The target is a sortase from Actinomycetota.

Target sequence: MLPSYSANATSLIQAKTYKRVGTLSISKLKVTSPIYMGITDDVFNRGIGQWPGSAKPGTRGNLVLGGHRTSAQREFADIDRLRGGDIISISLGTKTHKYVVTGHMIVKPTSVWITDQTSSATLTLFSCHPKGKITSRYVVRAVLRT

Starting minibinder sequence: MSREEFAKALEELEKSGGDKEALKKVVKYLREEKVEALSVAFILLFVVKVTGNKDIAKALDALAGKDATIDEIIEELEEIVSR

This is the structural model for those sequences.
């Protein structure tokens, strides 16, 4: 059974504990950043946040990550330079999972489907769009490279 | 508003599918705590997902077409929850 993407509200807030999920690396963009579980300001001020209940790195399902474009952290400032075929790596311990970018989208704030479970191992990077605004979302999709 | 109260409001929204008092608390939290853009984006996505509230979804889509600021979005949400 695929994991639920509707995490309970407590798990959305509990990210205050800063549970480390792994490290995101995008060599093309020279980005290396910790990933923490959660989607609160505290998490995003420390690194990249994983939507609670989304898939674990390297597994089937939709792994949903958020990051800043314009604040001091700016991990996702240049994700709009990613193209099909580019590599996004997520490391935890000695394991590294490589995802291959398949495309990008600019979506509405109400596009809840970007969090929907997938049957394949997908990665969804999510940030605000355009830079400095929250009226749209910039989304990058990638699939696990086996 | 405390993080515990906010978390409880989100839980009530998810359980109820749109409890009006819980929704008011979420909007109040966004205003009072000056929640940053990325977190606002995720919190509102959660709200739309769990409530299916068409008034909120319609307002957010309209404001996206106008390139609205966070303050303008919160003002509109405050109007919707006060109805």
């Amino acid at each position: 059974m695929l994991p639920s993407y509707s995490a309970n509200a407590t798990s959305l807030i509990q990210a205050k504990t800063y549970k480390r999920v792994g490290t995101l690396s995008i060599s093309k963009l020279k980005v290396t950043s910790p990933i923490y579980m959660g989607i609160t300001d505290d998490v995003f001020n420390r690194g990249i946040g994983q939507w609670p209940g989304s898939a674990k790195p390297g597994t089937r399902g939709n792994l949903v990550l958020g990051g800043h474009r314009t604040s001091a952290q700016r991990e996702f400032a240049d994700i709009d330079r990613l193209r099909g075929g580019d590599i996004i790596s997520i490391s935890l311990g000695t394991k590294t999972h490589k995802y291959v970018v398949t495309g990008h989208m600019i979506v509405k704030p109400t596009s809840v489907w970007i969090t929907d479970q997938t049957s394949s191992a997908t990665l969804t990077l999510f940030s605000c769009h355009p830079k400095g605004k929250i009226t749209s979302r910039y989304v990058v999709r990638a699939v696990l490279r086996t | 508003m405390s993080r515990e109260e906010f978390a409880k409001a989100l839980e009530e929204l998810e359980k109820s599918g749109g409890d009006k008092e819980a929704l008011k608390k979420v909007v109040k939290y966004l205003r009072e705590e000056k929640v940053e853009a990325l977190s606002v984006a995720f919190i509102l996505l959660f709200v739309v997902k769990v409530t299916g509230n068409k008034d909120i979804a319609k307002a957010l889509d309209a404001l996206a077409g106008k390139d609205a600021t966070i303050d303008e979005i919160i003002e509109e949400l405050e109007e919707i929850v006060s109805r």

All structures and binding changes described here are computed predictions, and none has been confirmed by measurement.

## Mutant 1: L38K and S39D

When introduced into this binder, L38K and S39D are predicted to impair binding severely. In the starting design, the binder's L38 rests against target F44, G67 and H68, while its neighbor S39 hydrogen-bonds to target D41. The mutant yields no reliable complex. An aspartate beside target D41 would probably be repelled, though the lysine may share the blame. The starting design remains the current lead.

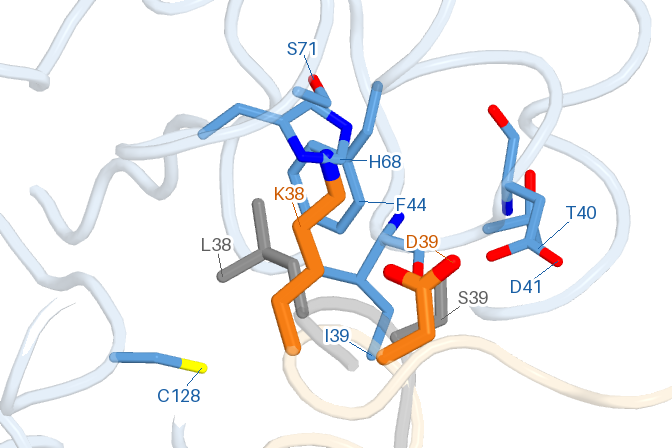
L38K and S39D overlaid on the earlier pose near target D41, F44 and H68, with old side chains gray, new ones orange and target residues blue. Each close-up shows one of several predicted models, with close polar atoms joined by dashes; the text counts only contacts that most of the models share.

## Mutant 2: E36R, L38F and K49L

The E36R, L38F, K49L variant is expected to lose much of its affinity. In the lead, the backbone of E36 bonds to target D41, and K49 forms a hydrogen bond to target T115 and a salt bridge to target D116. Leucine can make neither of K49's bonds, and phenylalanine may crowd position 38. With no dependable model of the complex, the cause stays open.

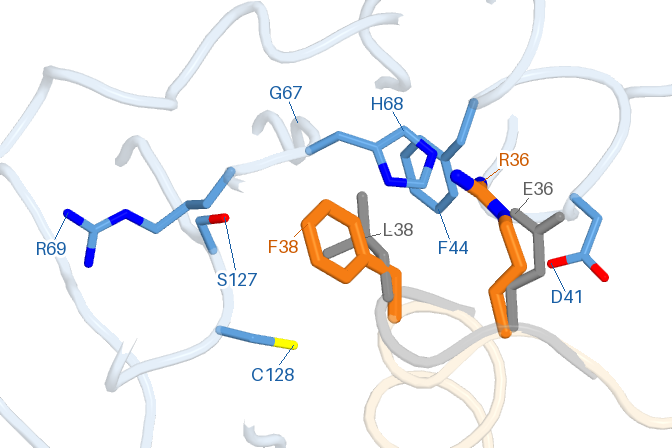
L38F and E36R overlaid on the earlier pose near target D41, F44 and H68.

## Mutant 3: V48A and I70A

Set against the current lead, the V48A, I70A variant is a weaker binder in the prediction. V48 in helix 3 lies against target T110 and V112, and I70 in helix 5 against target I134. The alanines only graze target V112 and I134, which suggests that these patches need larger nonpolar side chains to cover them.

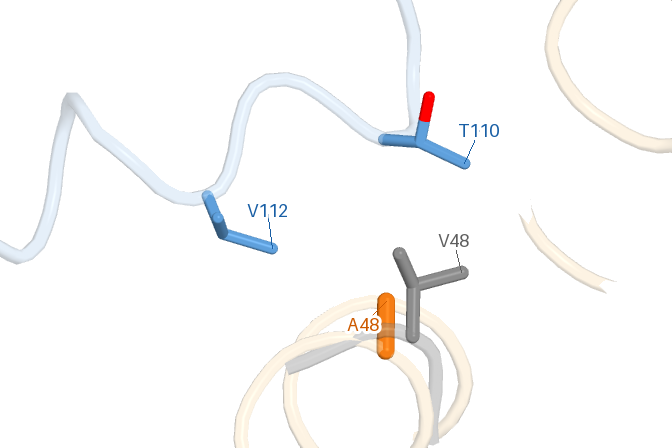
V48A beside target T110 and V112.

## Mutant 4: A37E and S39T

With A37E and S39T, the binder is predicted to outperform the current lead. Both changes sit at the start of helix 3. Where A37 hardly reached the target, E37 lies along target I134. T39 keeps serine's hydrogen bonds to target D41 and adds contact with target T40 and F44, plausibly through its extra methyl group. Either change could supply the gain, and both are carried forward in the new lead.

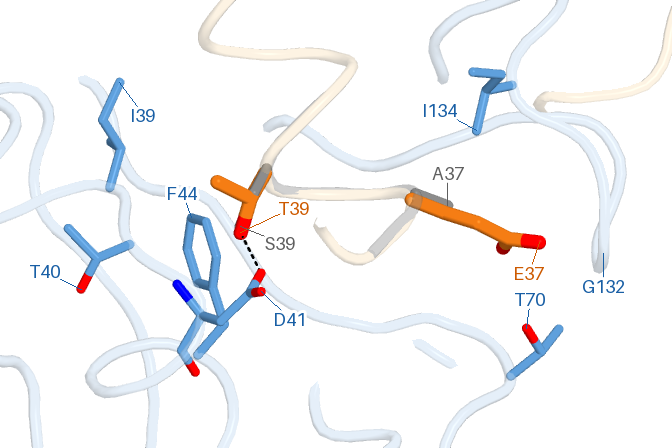
S39T and A37E with target T40, D41, F44 and I134.

## Mutant 5: A7D and K49Q

Introducing A7D and K49Q sharply impairs predicted binding. In the lead, A7 in helix 1 touches target I13, and K49 contacts target V112 and T115. No credible complex emerges for the mutant. Glutamine can still form hydrogen bonds, so the charge placed against a nonpolar isoleucine at position 7 is the likelier culprit.

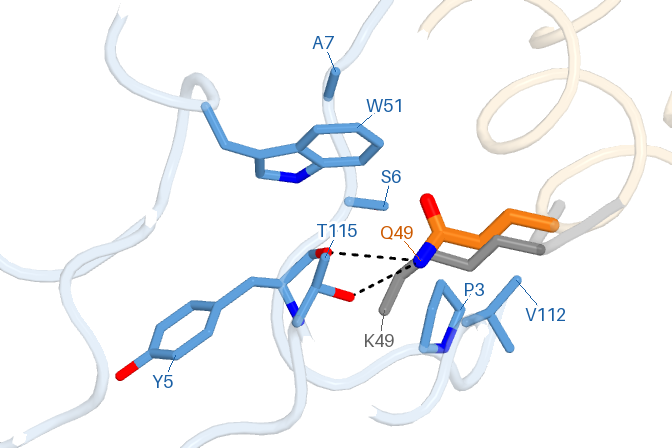
K49Q near target W51, V112 and T115.

## Mutant 6: L10Y and D61W

The L10Y, D61W variant loses affinity in the model. At position 10, tyrosine trades leucine's contact with target A9 for one with target I39. In helix 4, tryptophan meets target K108 but gives up aspartate's hydrogen bond to target T110. The binder's R3 and F46 also lose contacts, so the large rings may disturb more than they add.

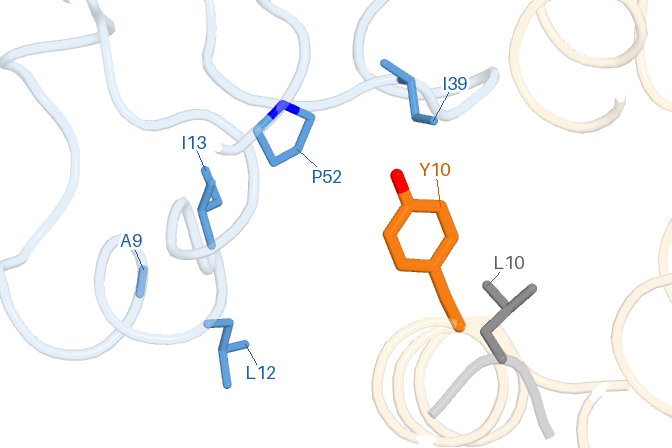
L10Y among target A9, L12, I13 and I39.

## Mutant 7: L38F, T39E and D61K

Compared with the current lead, the L38F, T39E, D61K variant is predicted to be a far weaker binder. The changes remove the side chains that bond T39 to target D41 and D61 to target T110, and no trustworthy pose is found. Both an acid at 39 and phenylalanine at 38 have appeared in earlier heavy losses, so neither can be singled out.

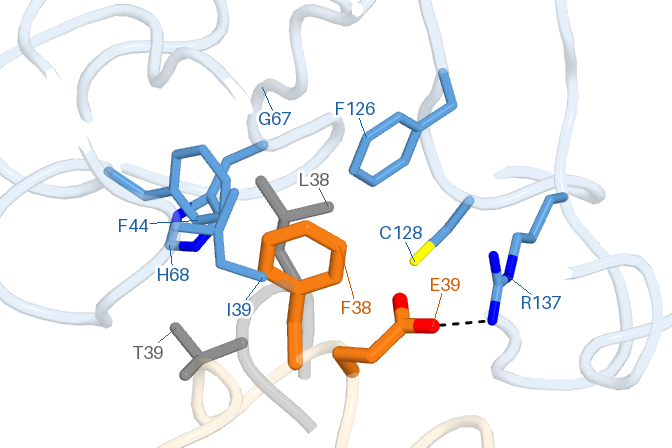
L38F and T39E near target F44, G67, H68 and F126.

## Mutant 8: L45R and A64F

Carrying L45R and A64F, the binder is expected to underperform the current lead. L45 nestles among target W51, V112, I114 and F126. Arginine keeps only V112 from that group and forms a salt bridge with target D116. F64 leaves alanine's partners, target P109 and T135, for T110, and the binder shifts position. The salt bridge seems a poor exchange for a well-buried leucine.

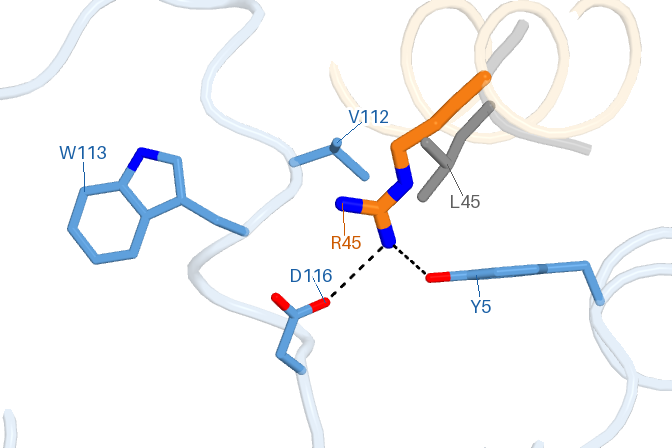
L45R near target V112 and D116, with the old binder overlaid on the new pose.

## Mutant 9: V35K, E36H and A41T

In this binder, V35K, E36H and A41T together impair predicted binding. Loop position 35 stays marginal. H36 keeps the backbone bond to target D41, drops the like-charge pairing with it, and bonds to target H68 instead of N45. T41 adds contact with target F126. These look like gains, and although the binder's T39 slips off target T40 and F44, the contacts do not clearly explain the result.

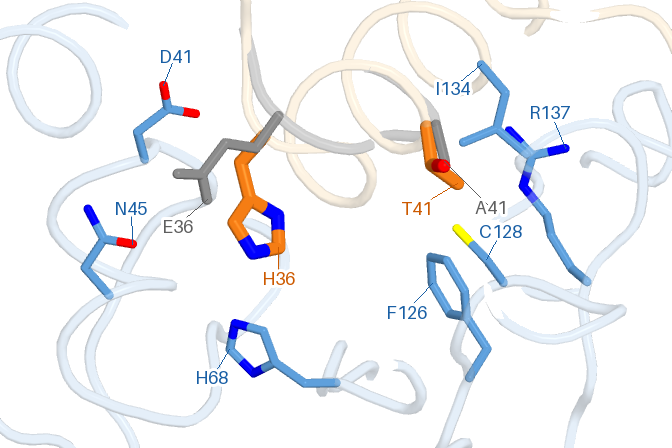
E36H and A41T with target D41, N45, H68, F126 and R137.

## Mutant 10: L10M, V35H and T39D

The L10M, V35H, T39D variant suffers a large predicted loss of affinity. In the lead, L10 touches target A9 and V35 only brushes target D41, whereas T39 is hydrogen-bonded to that aspartate. The mutant cannot be placed reliably on the target. Every acid tried at 39 has accompanied this result, which fits repulsion from target D41, although none was tested alone.

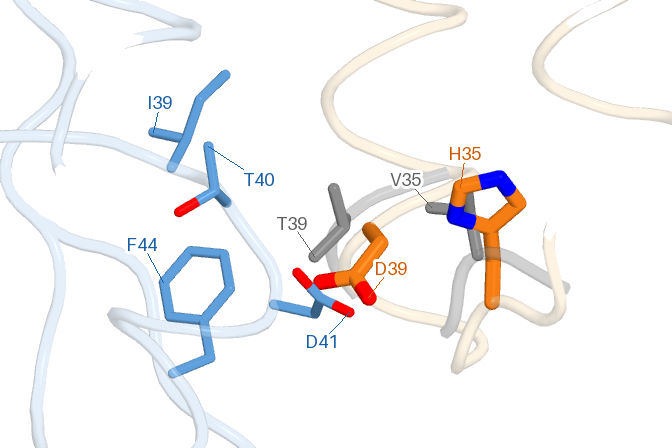
T39D and V35H near target T40, D41 and F44.

## Mutant 11: F6I, E37K and A68L

Against the current lead, the F6I, E37K, A68L variant is modelled as a weaker binder. F6 had been resting on target I13 and E37 on target I134, while A68 skimmed target T135. None of the replacements holds a lasting contact, and the pose moves. Losing support in both helix 1 and helix 3 may let the binder drift.

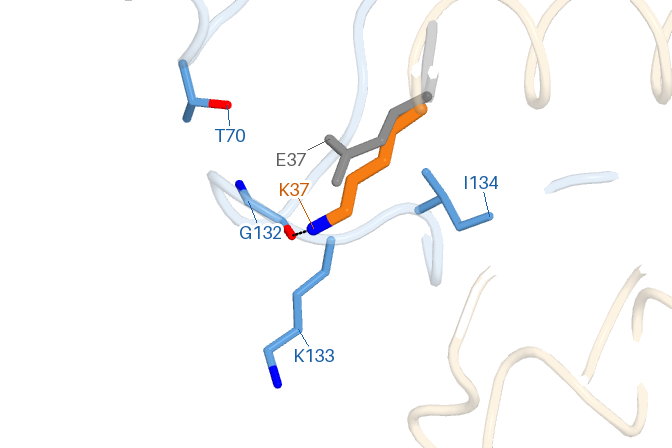
E37K near target K133 and I134.

## Mutant 12: L10I and L38E

With L10I and L38E, the binder outperforms the current lead in the prediction. I10 leaves target A9 and makes only glancing contact with target L12. E38 gives up leucine's contacts with target F44 and G67 and reaches into the adjoining loop. There it hydrogen-bonds to the backbone of target R69, T70 and S71, and to the side chains of T70 and S71.

Backbone NH groups and hydroxyls suit a carboxylate, which could also explain why lysine and phenylalanine brought no such benefit. E38 is the probable source of the gain, though it is not isolated. Both changes enter the new lead.

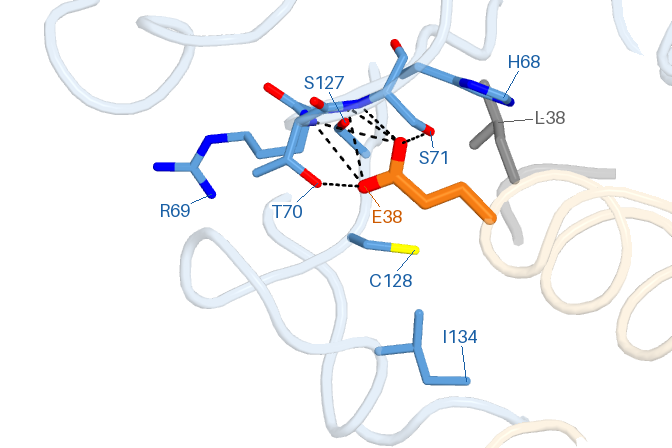
L38E with target H68, R69, T70, S71 and C128.

## Mutant 13: R3Y, K34M and F46N

When introduced together, R3Y, K34M and F46N are predicted to impair binding greatly. Y3 exchanges arginine's salt bridge to target D42 for contact with target Y18 and T40, and position 34 remains peripheral. F46 had covered target I39, W51 and P52. Asparagine bonds to W51 but no longer reaches P52, and the pose shifts. A small polar group is probably a poor cover for this nonpolar patch.

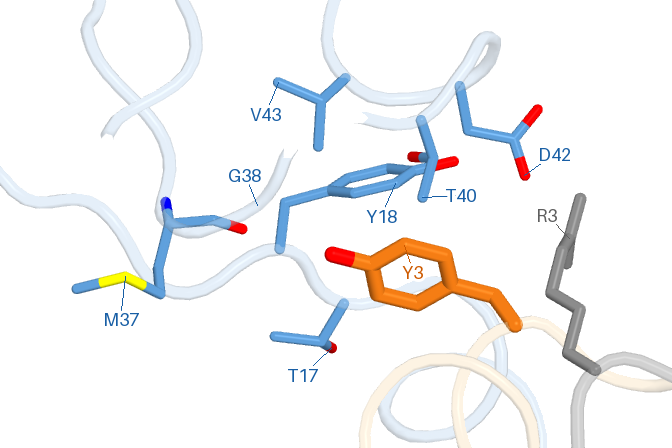
R3Y near target Y18, T40 and D42.

## Mutant 14: E14N and V35N

The E14N, V35N variant is computed to lose affinity. The shorter N14 lets go of target S6, which glutamate touched, while N35 stays as remote from target D41 as valine was. The binder's F42 also loses contact with target I39 and G66. Other contacts form, however, so the reason for the loss is unclear.

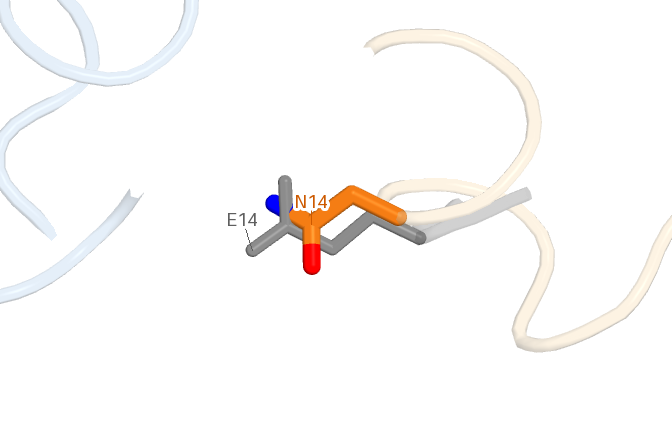
E14N with the old binder overlaid on the new pose and no target residue near enough to draw.

## Mutant 15: E11Q and K49Y

Set against the current lead, the E11Q, K49Y variant is predicted to be a roughly equivalent binder. Position 11 is at the fringe either way. Y49 loses lysine's bonds to target T115 and D116 but lays its ring against target Y5, W51 and V112. Nonpolar contact apparently offsets the polar bonds, and the lead is unchanged.

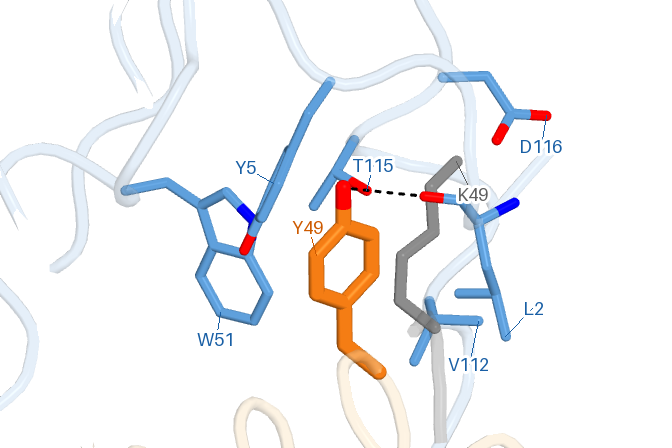
K49Y among target Y5, W51, V112, T115 and D116.

## Mutant 16: R3E, K49Q and A68K

Given R3E, K49Q and A68K, the binder is expected to outperform the current lead. E3 forfeits the salt bridge to target D42 and now sits near that like charge, but it touches target T17 and hydrogen-bonds to target T40. Helix 1 also finds new partners, with I10 against target P52 and E14 bonded to the backbone of target G53.

Q49 loses the salt bridge to target D116, keeps the bond to target T115 and adds one to target W51. K68 makes no stable contact. The gain may come from the reseated helix, from Q49 or from both, and all three changes are carried forward. Since K49Q also appeared in mutant 5, that loss more likely reflects A7D or the earlier background.

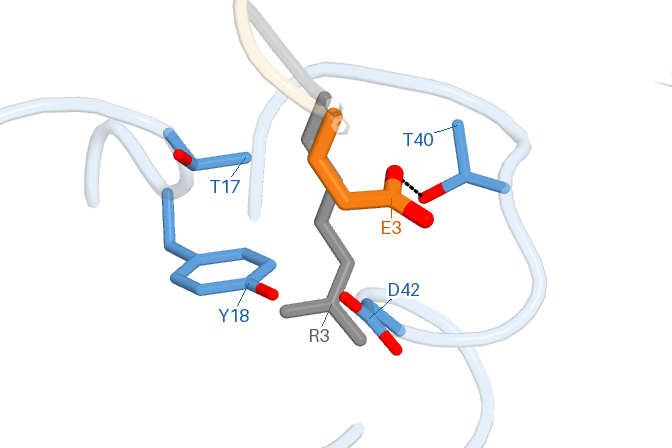
R3E with target T17, T40 and D42, with the old binder overlaid on the new pose.

## Mutant 17: K8E and K28R

Introducing K8E and K28R has essentially no predicted effect on binding. These positions, in helices 1 and 2, make no persistent contact with the target before or after, which probably explains why even a charge reversal is tolerated. The lead stays the same.

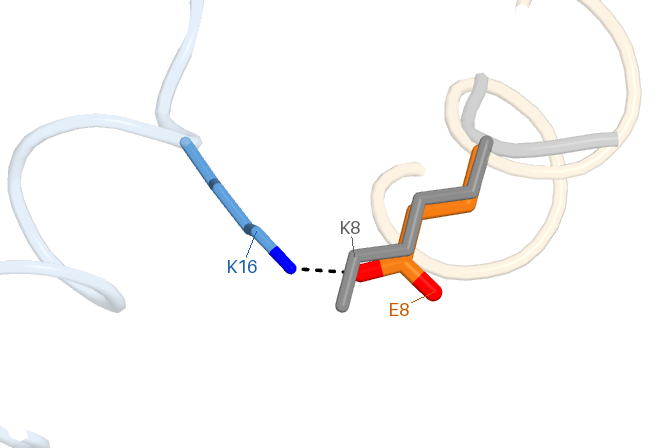
K8E with target K16.

## Mutant 18: E36K and A41S

The E36K, A41S variant keeps about the same predicted affinity. K36 retains the backbone bond to target D41, removes the like-charge pairing, and bonds to target N45 instead of S71. S41 keeps its backbone bond to target R137 and adds a side-chain bond. These favorable-looking contacts bring no clear gain, so neither change is kept.

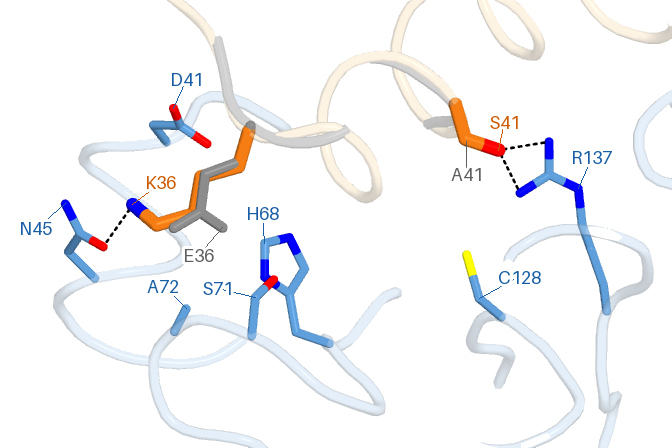
E36K and A41S with target D41, N45, S71 and R137.

## What this target wants from a binder

The best design is mutant 16, which is predicted to bind far better than the starting design. It carries R3E, L10I, A37E, L38E, S39T, K49Q and A68K.

Final sequence: MSEEEFAKAIEELEKSGGDKEALKKVVKYLREEKVEEETVAFILLFVVQVTGNKDIAKALDALAGKDKTIDEIIEELEEIVSR

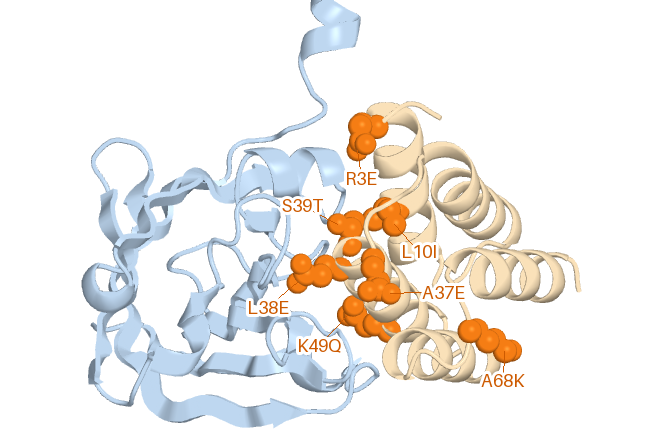
The final complex, with the target pale blue, the binder pale orange and the side chains that differ from the start as orange spheres.

The predictions favor an interface built on helix 3. At its start, they favor glutamate at 38 to accept hydrogen bonds from the target's R69 to S71 loop, threonine at 39 to bond with target D41, and glutamate at 37 lying along target I134. Further along, the binder's F42, L45, F46 and V48 cover a largely nonpolar surface that includes target F44, W51, V112 and F126, and appear best kept hydrophobic and full-sized. Position 49 accommodates lysine, tyrosine or glutamine, with glutamine bonding to target W51 and T115.

On the flanks, the favored design sets E3 and F6 against target T40, I10 against target P52 and E14 by target G53. The binder's L60, L63 and A64 in helix 4 cover target P109, T110 and I134.

The predictions argue against acids at 39, lysine or phenylalanine at 38, charged or small polar residues at 45 and 46, and trimming 48 and 70 to alanine. An acid at 7 is also suspect. Because every mutant combines changes, these assignments are inferences. Overall, the models favor a covered nonpolar core and well-placed hydrogen bonds over salt bridges at the rim.